Biochemist: Which surface of the target, a GCN5-related N-acetyltransferase from Methyloversatilis universalis, does this antibody Fv cover?

Structural biologist: Mostly strands and their connecting loops, where acidic side chains lie beside hydrophobic patches. The structures are computer models, and every effect on binding is predicted from them rather than measured.

Biochemist: The target sequence is: MPPQPLHIRPAIADDAADITRLVNTAYRPQAGEEGWTHESALIRGARTDPAAVAALIASSGDHAVLLTGLLDDALVACVRIEADADGAHIGMLAVTPARQTGGLGRQMLQAAEDWARTRFGATVALLTVIGERTELKAFYLRRGYRDCGRRLPYPADGRSGQPLRGTLDLHLLEKDLAERA

The starting Fv, numbered sequentially along each chain, is: VH: EVQLVESGAEVKKPGASVKVSCKASGYTFTDYTMHWVRQAPGQRLEWMGWIRPYSGRTKYSQKFQDRVTITRDTSASTAYMELSSLRSEDTAIYYCARAEYFPSPNFFPPYSSVMAYWGQGTLVTVSS VL: QSALTQPASVSGSPGQSITISCTGTSSDKVSINKVSWFQQHPGKAPKLMLYDVSQRPSGVSSRFSGSKSGNTASLTISGLQAEDEADYYCSSVGSGTTEVFGGGTKLTVL

In silico complex, binder last:
Amino acid sequence: MPPQPLHIRPAIADDAADITRLVNTAYRPQAGEEGWTHESALIRGARTDPAAVAALIASSGDHAVLLTGLLDDALVACVRIEADADGAHIGMLAVTPARQTGGLGRQMLQAAEDWARTRFGATVALLTVIGERTELKAFYLRRGYRDCGRRLPYPADGRSGQPLRGTLDLHLLEKDLAERA
Amino acid sequence: EVQLVESGAEVKKPGASVKVSCKASGYTFTDYTMHWVRQAPGQRLEWMGWIRPYSGRTKYSQKFQDRVTITRDTSASTAYMELSSLRSEDTAIYYCARAEYFPSPNFFPPYSSVMAYWGQGTLVTVSS
Amino acid sequence: QSALTQPASVSGSPGQSITISCTGTSSDKVSINKVSWFQQHPGKAPKLMLYDVSQRPSGVSSRFSGSKSGNTASLTISGLQAEDEADYYCSSVGSGTTEVFGGGTKLTVL
């Protein structure tokens, strides 16, 4: 049988709990459930909560969207895009740990870049990655992102978890969005 | 320390072009977006566009997109703004402004990009 | 005409507080969620006073504060001083991922 296609659509309000679980499982899993996107060695506590996700969904419009990826009606991936004058920020890229080896992360990233270019009119895609997550950074570099040299501290207020060491640095990456060949 | 030094004042006739330069120092030129903003006498600030110096990628205001060209010379750490087909209403001070990236904790996006460092401004006078 | 509307002028006496508004107008395509504020004295370049609605860069007095309610951002200056007399501009993202400035507000200290 051919593999089932990934179906990508904007999130709706009813997705908030499933997206929260997806994001927290992908970024902060229990021991033995880790995928390549997890942060448990670096940060303790949940990545997000249902109220925060619901607010992101509600803020969707001309400058922001939260995309979901579904296989057989099961929510298996998500990605957030938000545009400002600097460009289109891409974040909250999450794939369920059980499916992280099938290229779903690449597909979701491509969908986000396409949305940014065609729907938001952005010419640059922007993202951040915790510097010690070298495998994730390498994933973005292989997708044409460049390290622009800027560093930002990871939030210290606990809303996205507590760093296990003092401060963690976010590395800023950017990519020129170009027409498809 | 971040410094942005713009070229000297210019007097032009209608129909001419002007090219204003902005020489940057005190930071890695290619790592930060450079904006151009103008202000006619007694008038509000108007955003004209920006350039990513690393790639040369630009974004322009719809108002200026047909007449403005923003470029850079990375070896000279200098950005340029060229405005063509000048009219008397183009008389203004032209500023370059470098972005700064501030963290935005617990909100997506994770940072704000804002025009934090400004050149001294270049007066361009368009008169017959 | 700007998609961000500010009053043309405001005034106050030394020691008072004043508020300058910045309202998204005419289009749903102007975001007020990430507003910056700039101070400009005559003959000088603008100076960044606030970003991300309410965040102060290093070196900006705590007398300057910001807030947002609905589609309106506000800059509040408490303990008004003579040196606060200047023009004030808000900015945010506009249509097509562009930057937009408000029309500016002249603050007079009486």
């Amino acid at each position: 049988m051919p593999p089932q296609p990934l179906h990508i659509r904007p999130a709706i309000a009813d997705d908030a709990a499933d997206i929260t679980r997806l994001v927290n499982t992908a970024y902060r899993p229990q021991a033995g459930e880790e995928g390549w996107t997890h942060e448990s060695a670096l940060i303790r506590g949940a990545r997000t909560d249902p109220a925060a996700v619901a607010a992101l969904i509600a803020s969707s419009g001309d400058h922001a969207v939260l995309l979901t990826g579904l296989l057989d009606d099961a929510l298996v991936a998500c990605v957030r895009i938000e545009a400002d004058a600097d460009g289109a920020h891409i974040g909250m890229l999450a794939v369920t740990p059980a499916r992280q080896t099938g290229g779903l992360g690449r597909q979701m990233l491509q969908a986000a870049e396409d949305w940014a270019r065609t729907r938001f009119g952005a010419t640059v895609a922007l993202l951040t990655v915790i510097g010690e997550r070298t495998e994730l950074k390498a994933f973005y570099l292989r997708r044409g992102y460049r390290d622009c040299g800027r560093r930002l501290p990871y939030p210290a207020d606990g809303r996205s978890g507590q760093p296990l060491r003092g401060t963690l640095d976010l590395h800023l990456l950017e990519k020129d969005l170009a027409e498809r060949a | 320390e971040v410094q942005l030094v713009e070229s000297g004042a210019e007097v032009k006739k209608p129909g001419a072009s002007v090219k204003v330069s902005c020489k940057a120092s005190g930071y890695t030129f290619t790592d930060y977006t450079m904006h151009w903003v103008r202000q006619a006498p007694g008038q509000r600030l108007e955003w004209m566009g920006w350039i990513r110096p690393y790639s040369g990628r630009t974004k322009y205001s719809q108002k200026f997109q047909d007449r403005v060209t923003i470029t850079r010379d990375t070896s000279a750490s200098t950005a340029y703004m060229e405005l063509s087909s000048l009219r008397s209403e183009d008389t203004a001070i032209y500023y370059c402004a470098r972005a700064e990236y501030f963290p935005s904790p617990n909100f997506f996006p994770p940072y704000s990009s804002v025009m934090a460092y400004w050149g001294q401004g270049t007066l361009v006078t368009v008169s017959s | 005409q700007s998609a961000l509307t500010q009053p043309a002028s405001v005034s106050g006496s030394p020691g008072q507080s004043i508020t300058i508004s910045c309202t998204g107008t005419s289009s749903d395509k102007v975001s007020i969620n990430k507003v910056s504020w700039f101070q400009q004295h005559p003959g000088k370049a603008p100076k960044l006073m606030l970003y991300d609605v309410s965040q102060r860069p290093s070196g900006v007095s705590s007398r300057f504060s910001g807030s947002k309610s609905g589609n309106t951002a506000s800059l509040t200056i408490s303990g008004l001083q003579a040196e606060d007399e200047a023009d004030y501009y808000c900015s945010s993202v506009g249509s097509g991922t562009t930057e937009v400035f408000g029309g500016g507000t002249k603050l007079t200290v009486l």

Heavy-chain Y111 hydrogen-bonds to target D86 and lies against H89, T128, L152 and L172, while light-chain G94 grazes H63. Do Y111F and G94N make a better binder?

Structural biologist: No, it's predicted to be no different, so the start remains our reference. F111 loses the hydrogen bond but keeps most of the packing, and N94's backbone bonds to H63. The ring probably matters more than its hydroxyl.

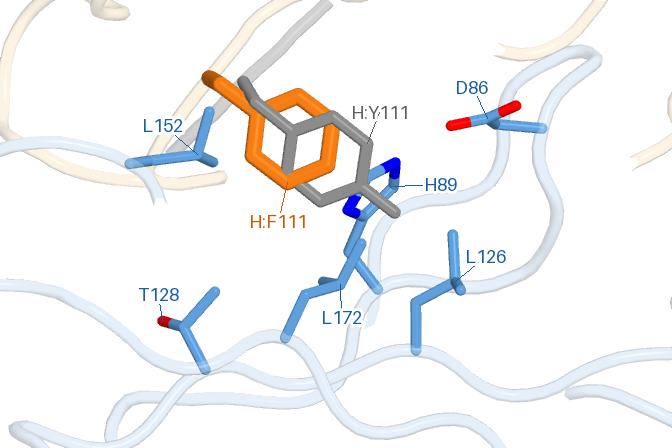
Heavy-chain Y111F near target D86, H89, L152 and L172, with the old side chain gray, the new one orange and target residues blue. Dashes in these pictures mark polar contacts in a single prediction; some don't hold up in repeat predictions, and the text doesn't count them.

Biochemist: Heavy-chain Y32 packs against and hydrogen-bonds to target R150, heavy-chain S55 skims D176, and light-chain G94 skims H63. With Y32F, S55K and G94V, does the variant hold on as well?

Structural biologist: No, it's modelled to hold on less well. F32 keeps only the packing, K55 meets D176 without a salt bridge, and V94 finds no steady partner. The missing hydrogen bond is a doubtful explanation, since the previous variant loses it too.

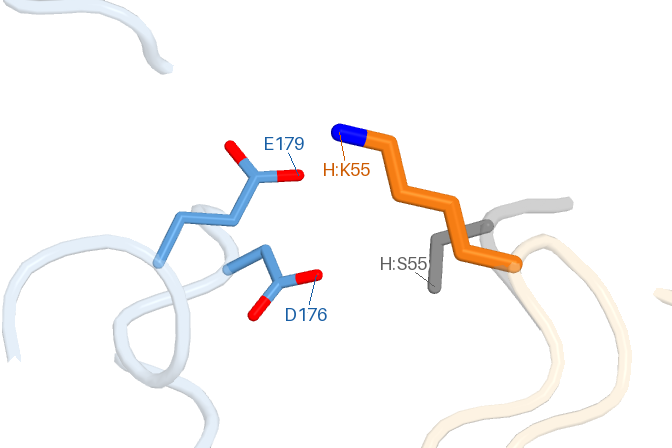
Heavy-chain S55K beside target D176 and E179.

Biochemist: In the third heavy-chain loop, N106 brushes target R159 and P109 rests on E82 and H89. Do N106H and P109G strengthen or weaken the complex?

Structural biologist: Neither, by prediction. Both new residues lack steady contacts, while light-chain K34 gains a salt bridge to E82. The proline's packing seems dispensable or easily offset.

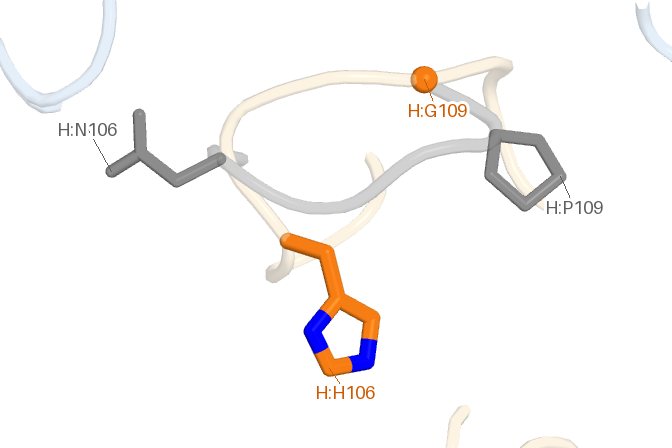
Heavy-chain N106H and P109G, with the old binder laid onto the new pose and no target residue close enough to draw.

Biochemist: Heavy-chain R52 forms salt bridges with target D86 and E174, Y54 leans on R146, and S113 hydrogen-bonds to D86. Does changing all three, to R52Y, Y54D and S113R, gain or lose affinity?

Structural biologist: It loses a great deal of predicted affinity, and the model cannot place the antibody with confidence. Trading a positive charge for a nearby negative one might suit this acidic surface poorly, and R113 might crowd it, but neither idea can be checked.

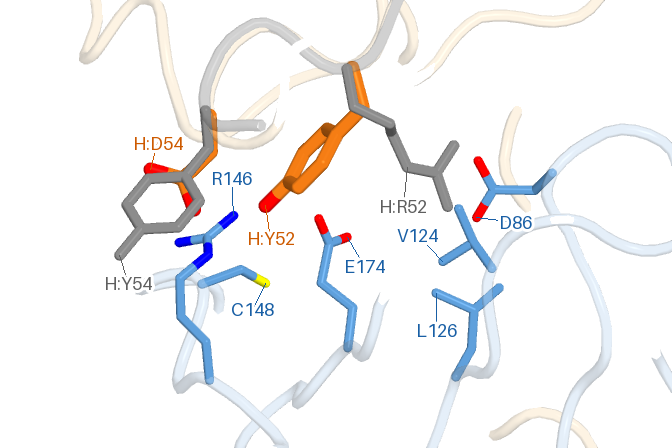
Heavy-chain R52Y and Y54D laid onto the earlier design's pose, near target D86, R146 and E174.

Biochemist: Heavy-chain Y101 contacts target R150, P109 rests on E82 and H89, and Y111 reaches from D86 to L152 and L172. Which binds more tightly, the reference or a variant with Y101H, P109A and Y111F?

Structural biologist: Neither; the predictions look equivalent. H101 shifts onto L152 and L172, A109 makes only glancing contact, and F111 still covers the leucines. Keeping that hydrophobic patch covered may be enough.

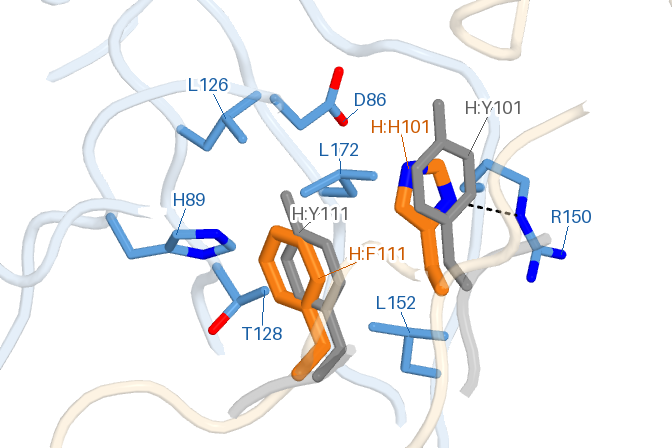
Heavy-chain Y111F and Y101H among target H89, R150, L152 and L172.

Biochemist: Heavy-chain F108 nestles among target R80, E82, H89, I90 and G91, and light-chain S31 touches H63. Do F108Y and S31N improve the binder?

Structural biologist: No, predicted binding is about the same. Y108 moves toward L56 and M92 and hydrogen-bonds to R47, while N31 adds a backbone bond to H63. The site appears to accept either ring. We still have the starting reference.

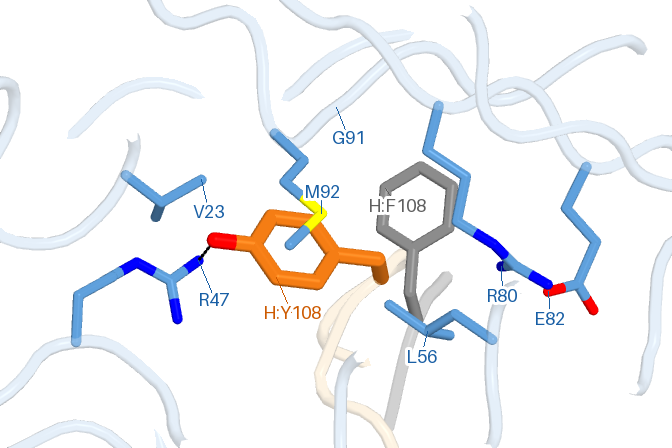
Heavy-chain F108Y among target R47, L56, R80 and M92.

Biochemist: Light-chain S31 and V93 both touch target H63, and V93 also meets D84. Does the S31D, V93T variant hold on as well as before?

Structural biologist: Yes, and even better in the prediction, so it becomes the reference. D31 stays on H63, T93 stays on D84, and light-chain K34 pairs with E82. Since D31 also brings a like charge near E82, these contacts don't clearly explain the gain.

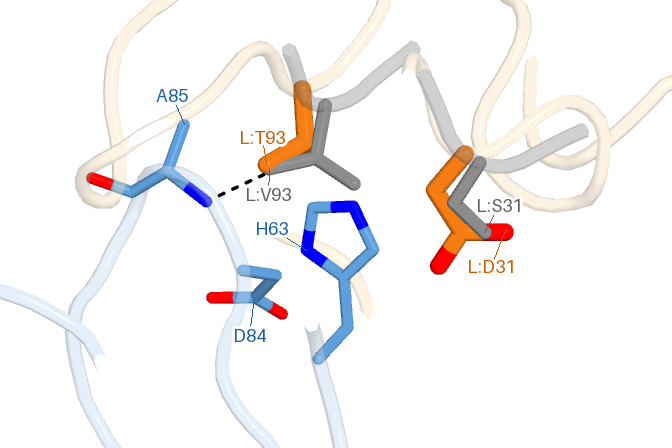
Light-chain V93T and S31D beside target H63, D84 and A85.

Biochemist: Heavy-chain R52 still pairs with target D86 and E174, and light-chain T98 grazes A85. Do R52Q and T98D strengthen or weaken the complex?

Structural biologist: They're predicted to do neither. Q52 only brushes R150 and E174, and D98 has no steady contact. Heavy-chain S113 bonds to D86 and Y111 gains P153, perhaps making up for the lost salt bridges.

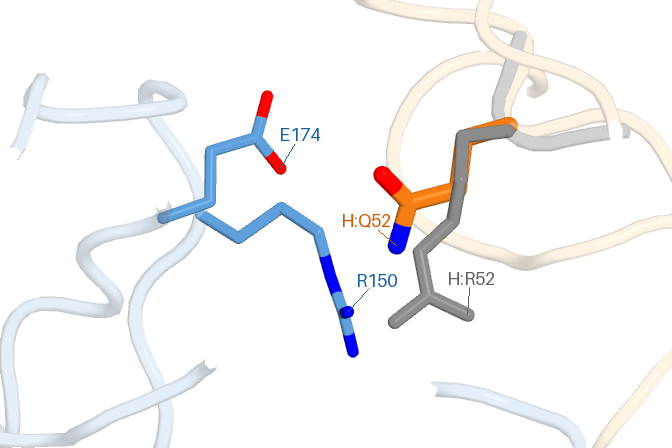
Heavy-chain R52Q near target R150 and E174, with the old binder laid onto the new pose.

Biochemist: Take heavy-chain R52N at that same salt-bridging position, with light-chain T93G, where threonine rests on target D84. Is affinity gained or lost?

Structural biologist: Predicted affinity falls sharply. N52 makes the same faint contacts as the tolerated glutamine, while G93 loses its hold on D84. That points toward the missing side chain at 93, without isolating it.

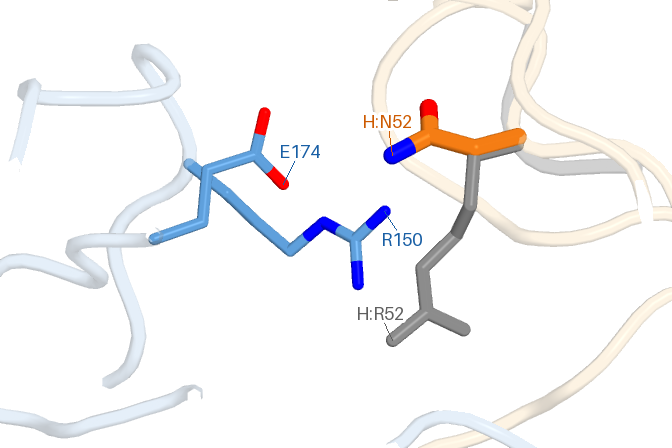
Heavy-chain R52N near target R150 and E174, with the old binder laid onto the new pose.

Biochemist: Light-chain G96 skims target F120 and G121, and T98 skims A85. Which binds more tightly, the G96A, T98S variant or the reference?

Structural biologist: Neither, as modelled. A96 remains marginal and S98 has no steady contact, so these small changes probably sit too far toward the rim to matter.

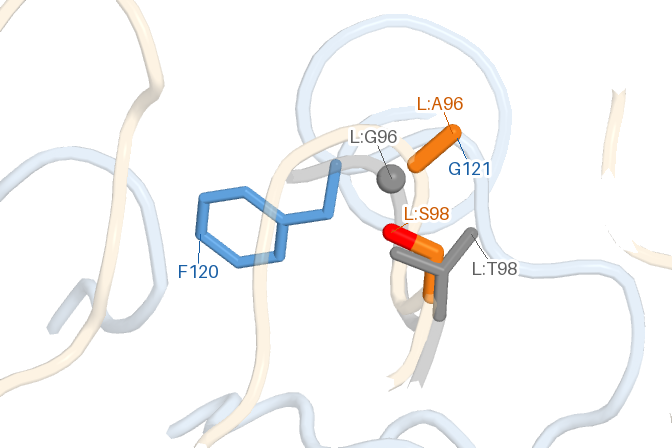
Light-chain G96A and T98S near target F120 and G121.

Biochemist: Heavy-chain R52W replaces the arginine bridging target D86 and E174, and Y54N replaces the ring on R146. Is this a better binder?

Structural biologist: No, it's expected to be no different. W52 settles against C148 and R150, and N54 just reaches C148. New packing may offset the lost charge pairs, again suggesting that arginine is optional here.

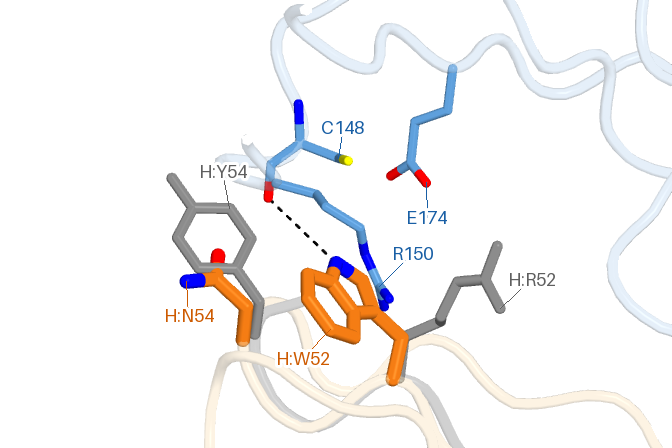
Heavy-chain R52W and Y54N near target C148, R150 and E174, with the old binder laid onto the new pose.

Biochemist: Heavy-chain D31 grazes target C148 and R150, and heavy-chain R57 lies across T123, V124 and D176. With D31E and R57S, does the variant hold on as well?

Structural biologist: Yes, and the model has it holding better, so this is the new reference. E31 packs against G149 and R150, S57 hydrogen-bonds to D176, and heavy-chain R52 and Y54 gain packing. Glutamate's longer reach and serine's smaller bulk could both help.

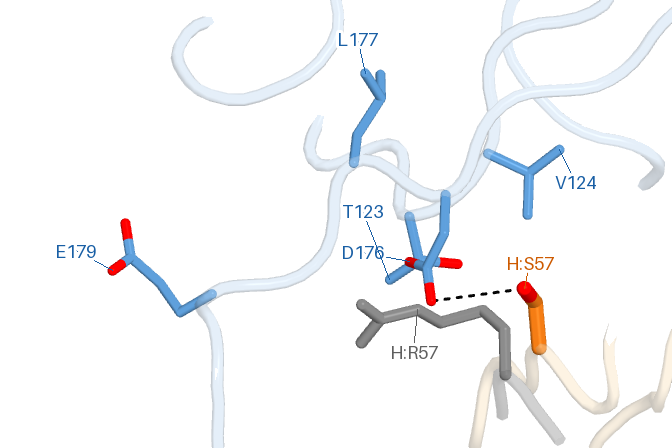
Heavy-chain R57S near target T123, V124 and D176.

Biochemist: In this reference, heavy-chain T33 hydrogen-bonds to target D86, and heavy-chain Y111 covers L152 and P153. Light-chain T93 touches H63 and D84 and bonds to A85's backbone. Do T33L, Y111R and T93S strengthen or weaken the complex?

Structural biologist: They weaken it greatly in the prediction. L33 meets D86 without a hydrogen bond, and S93 hardly reaches its neighbors. R111 keeps L152 and forms a salt bridge with D86, but leaves P153. The new charge pair seems unable to repay the combined losses.

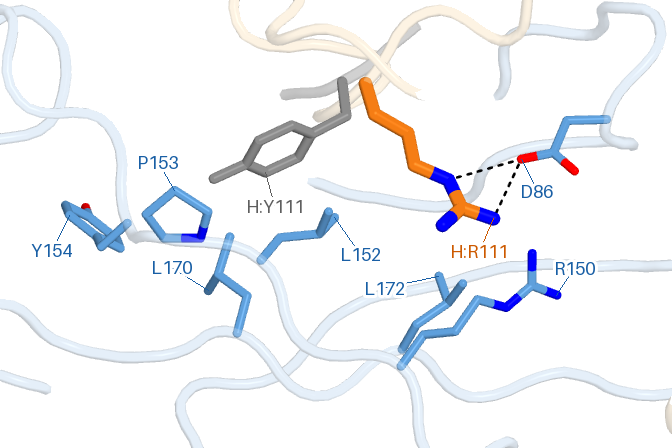
Heavy-chain Y111R among target D86, L152 and P153.

Biochemist: Heavy-chain P109 rests on target E82 and H89, light-chain T93 on H63, D84 and A85, and light-chain T97 on G87 and A122. Do P109L, T93V and T97N gain or lose affinity?

Structural biologist: They gain predicted affinity, and all carry forward. L109 keeps the proline's partners, and the restored V93 packs against D84. N97 keeps its packing and adds hydrogen bonds to the backbones of D84 and F120, while heavy-chain Y101 gains D86 and H89. Anchoring to the target's backbone may help, though the credit can't be divided.

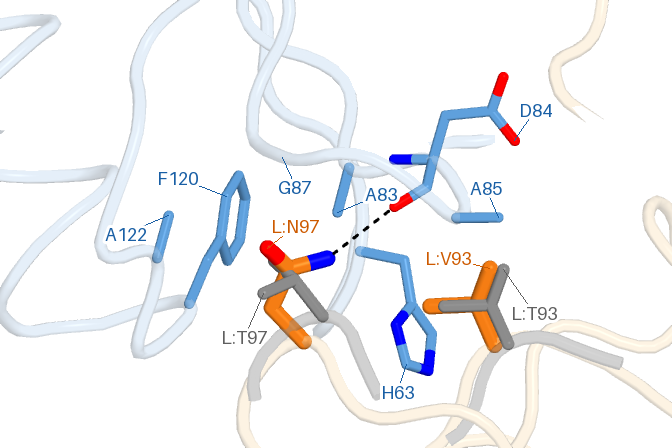
Light-chain T97N and T93V near target D84, G87, F120 and A122.

Biochemist: Heavy-chain Y111 covers target L152 and P153 and bonds to the proline's backbone, while light-chain S95 grazes H63. Which binds more tightly, the Y111D, S95R variant or the reference?

Structural biologist: The reference, by a wide predicted margin. D111 scarcely reaches D84 and L152, R95 remains marginal, and heavy-chain S104 and N106 lose hydrogen bonds. A short acid probably covers the hydrophobic patch poorly and may be repelled by D84.

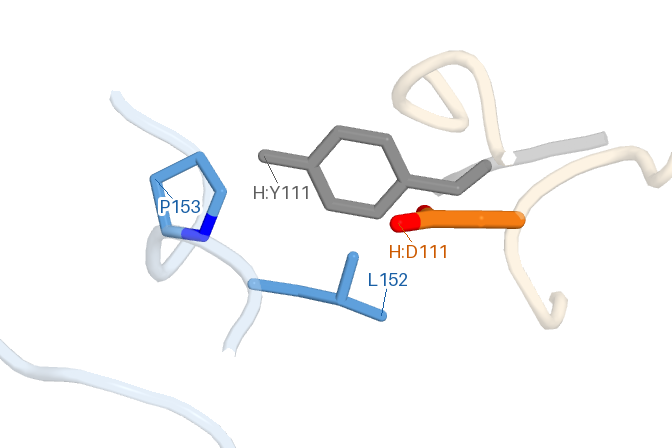
Heavy-chain Y111D beside target L152 and P153.

Biochemist: Which design is best overall?

Structural biologist: The one carrying heavy-chain D31E, R57S and P109L with light-chain S31D and T97N. Its interface is confidently modelled, and it's predicted to bind far better than the start.

Its sequence is: VH: EVQLVESGAEVKKPGASVKVSCKASGYTFTEYTMHWVRQAPGQRLEWMGWIRPYSGSTKYSQKFQDRVTITRDTSASTAYMELSSLRSEDTAIYYCARAEYFPSPNFFLPYSSVMAYWGQGTLVTVSS VL: QSALTQPASVSGSPGQSITISCTGTSSDKVDINKVSWFQQHPGKAPKLMLYDVSQRPSGVSSRFSGSKSGNTASLTISGLQAEDEADYYCSSVGSGNTEVFGGGTKLTVL

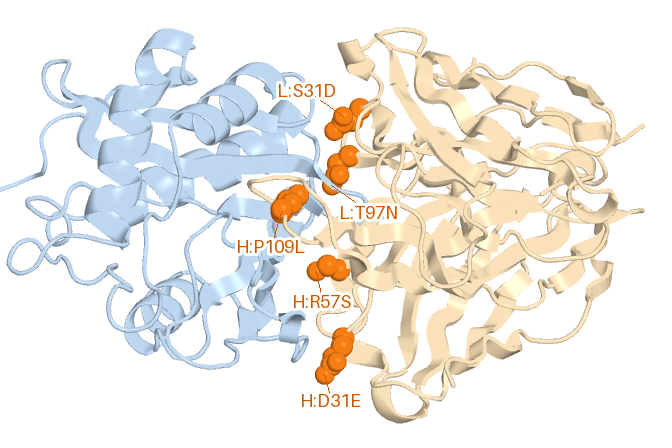
The final complex, with the target pale blue, the binder pale orange and side chains that differ from the start as orange spheres.

Biochemist: What does this target want from a binder?

Structural biologist: The predictions favor aromatic rings in the third heavy-chain loop: 108 against the strands around target H89, 111 over L152 and P153, and 101 between them. Around these, they favor heavy-chain E31 and E100 toward R150, a small polar heavy-chain 57 at D176, and light-chain N97 bonding to the target's backbone. Light-chain 93 suits valine or threonine against D84, while heavy-chain 52 and 109 accept varied side chains.

They argue against a charge at heavy-chain 111, glycine or serine at light-chain 93, and combining heavy-chain R52Y, Y54D and S113R. Each warning comes from changes made together, so the blame on any single residue is an inference.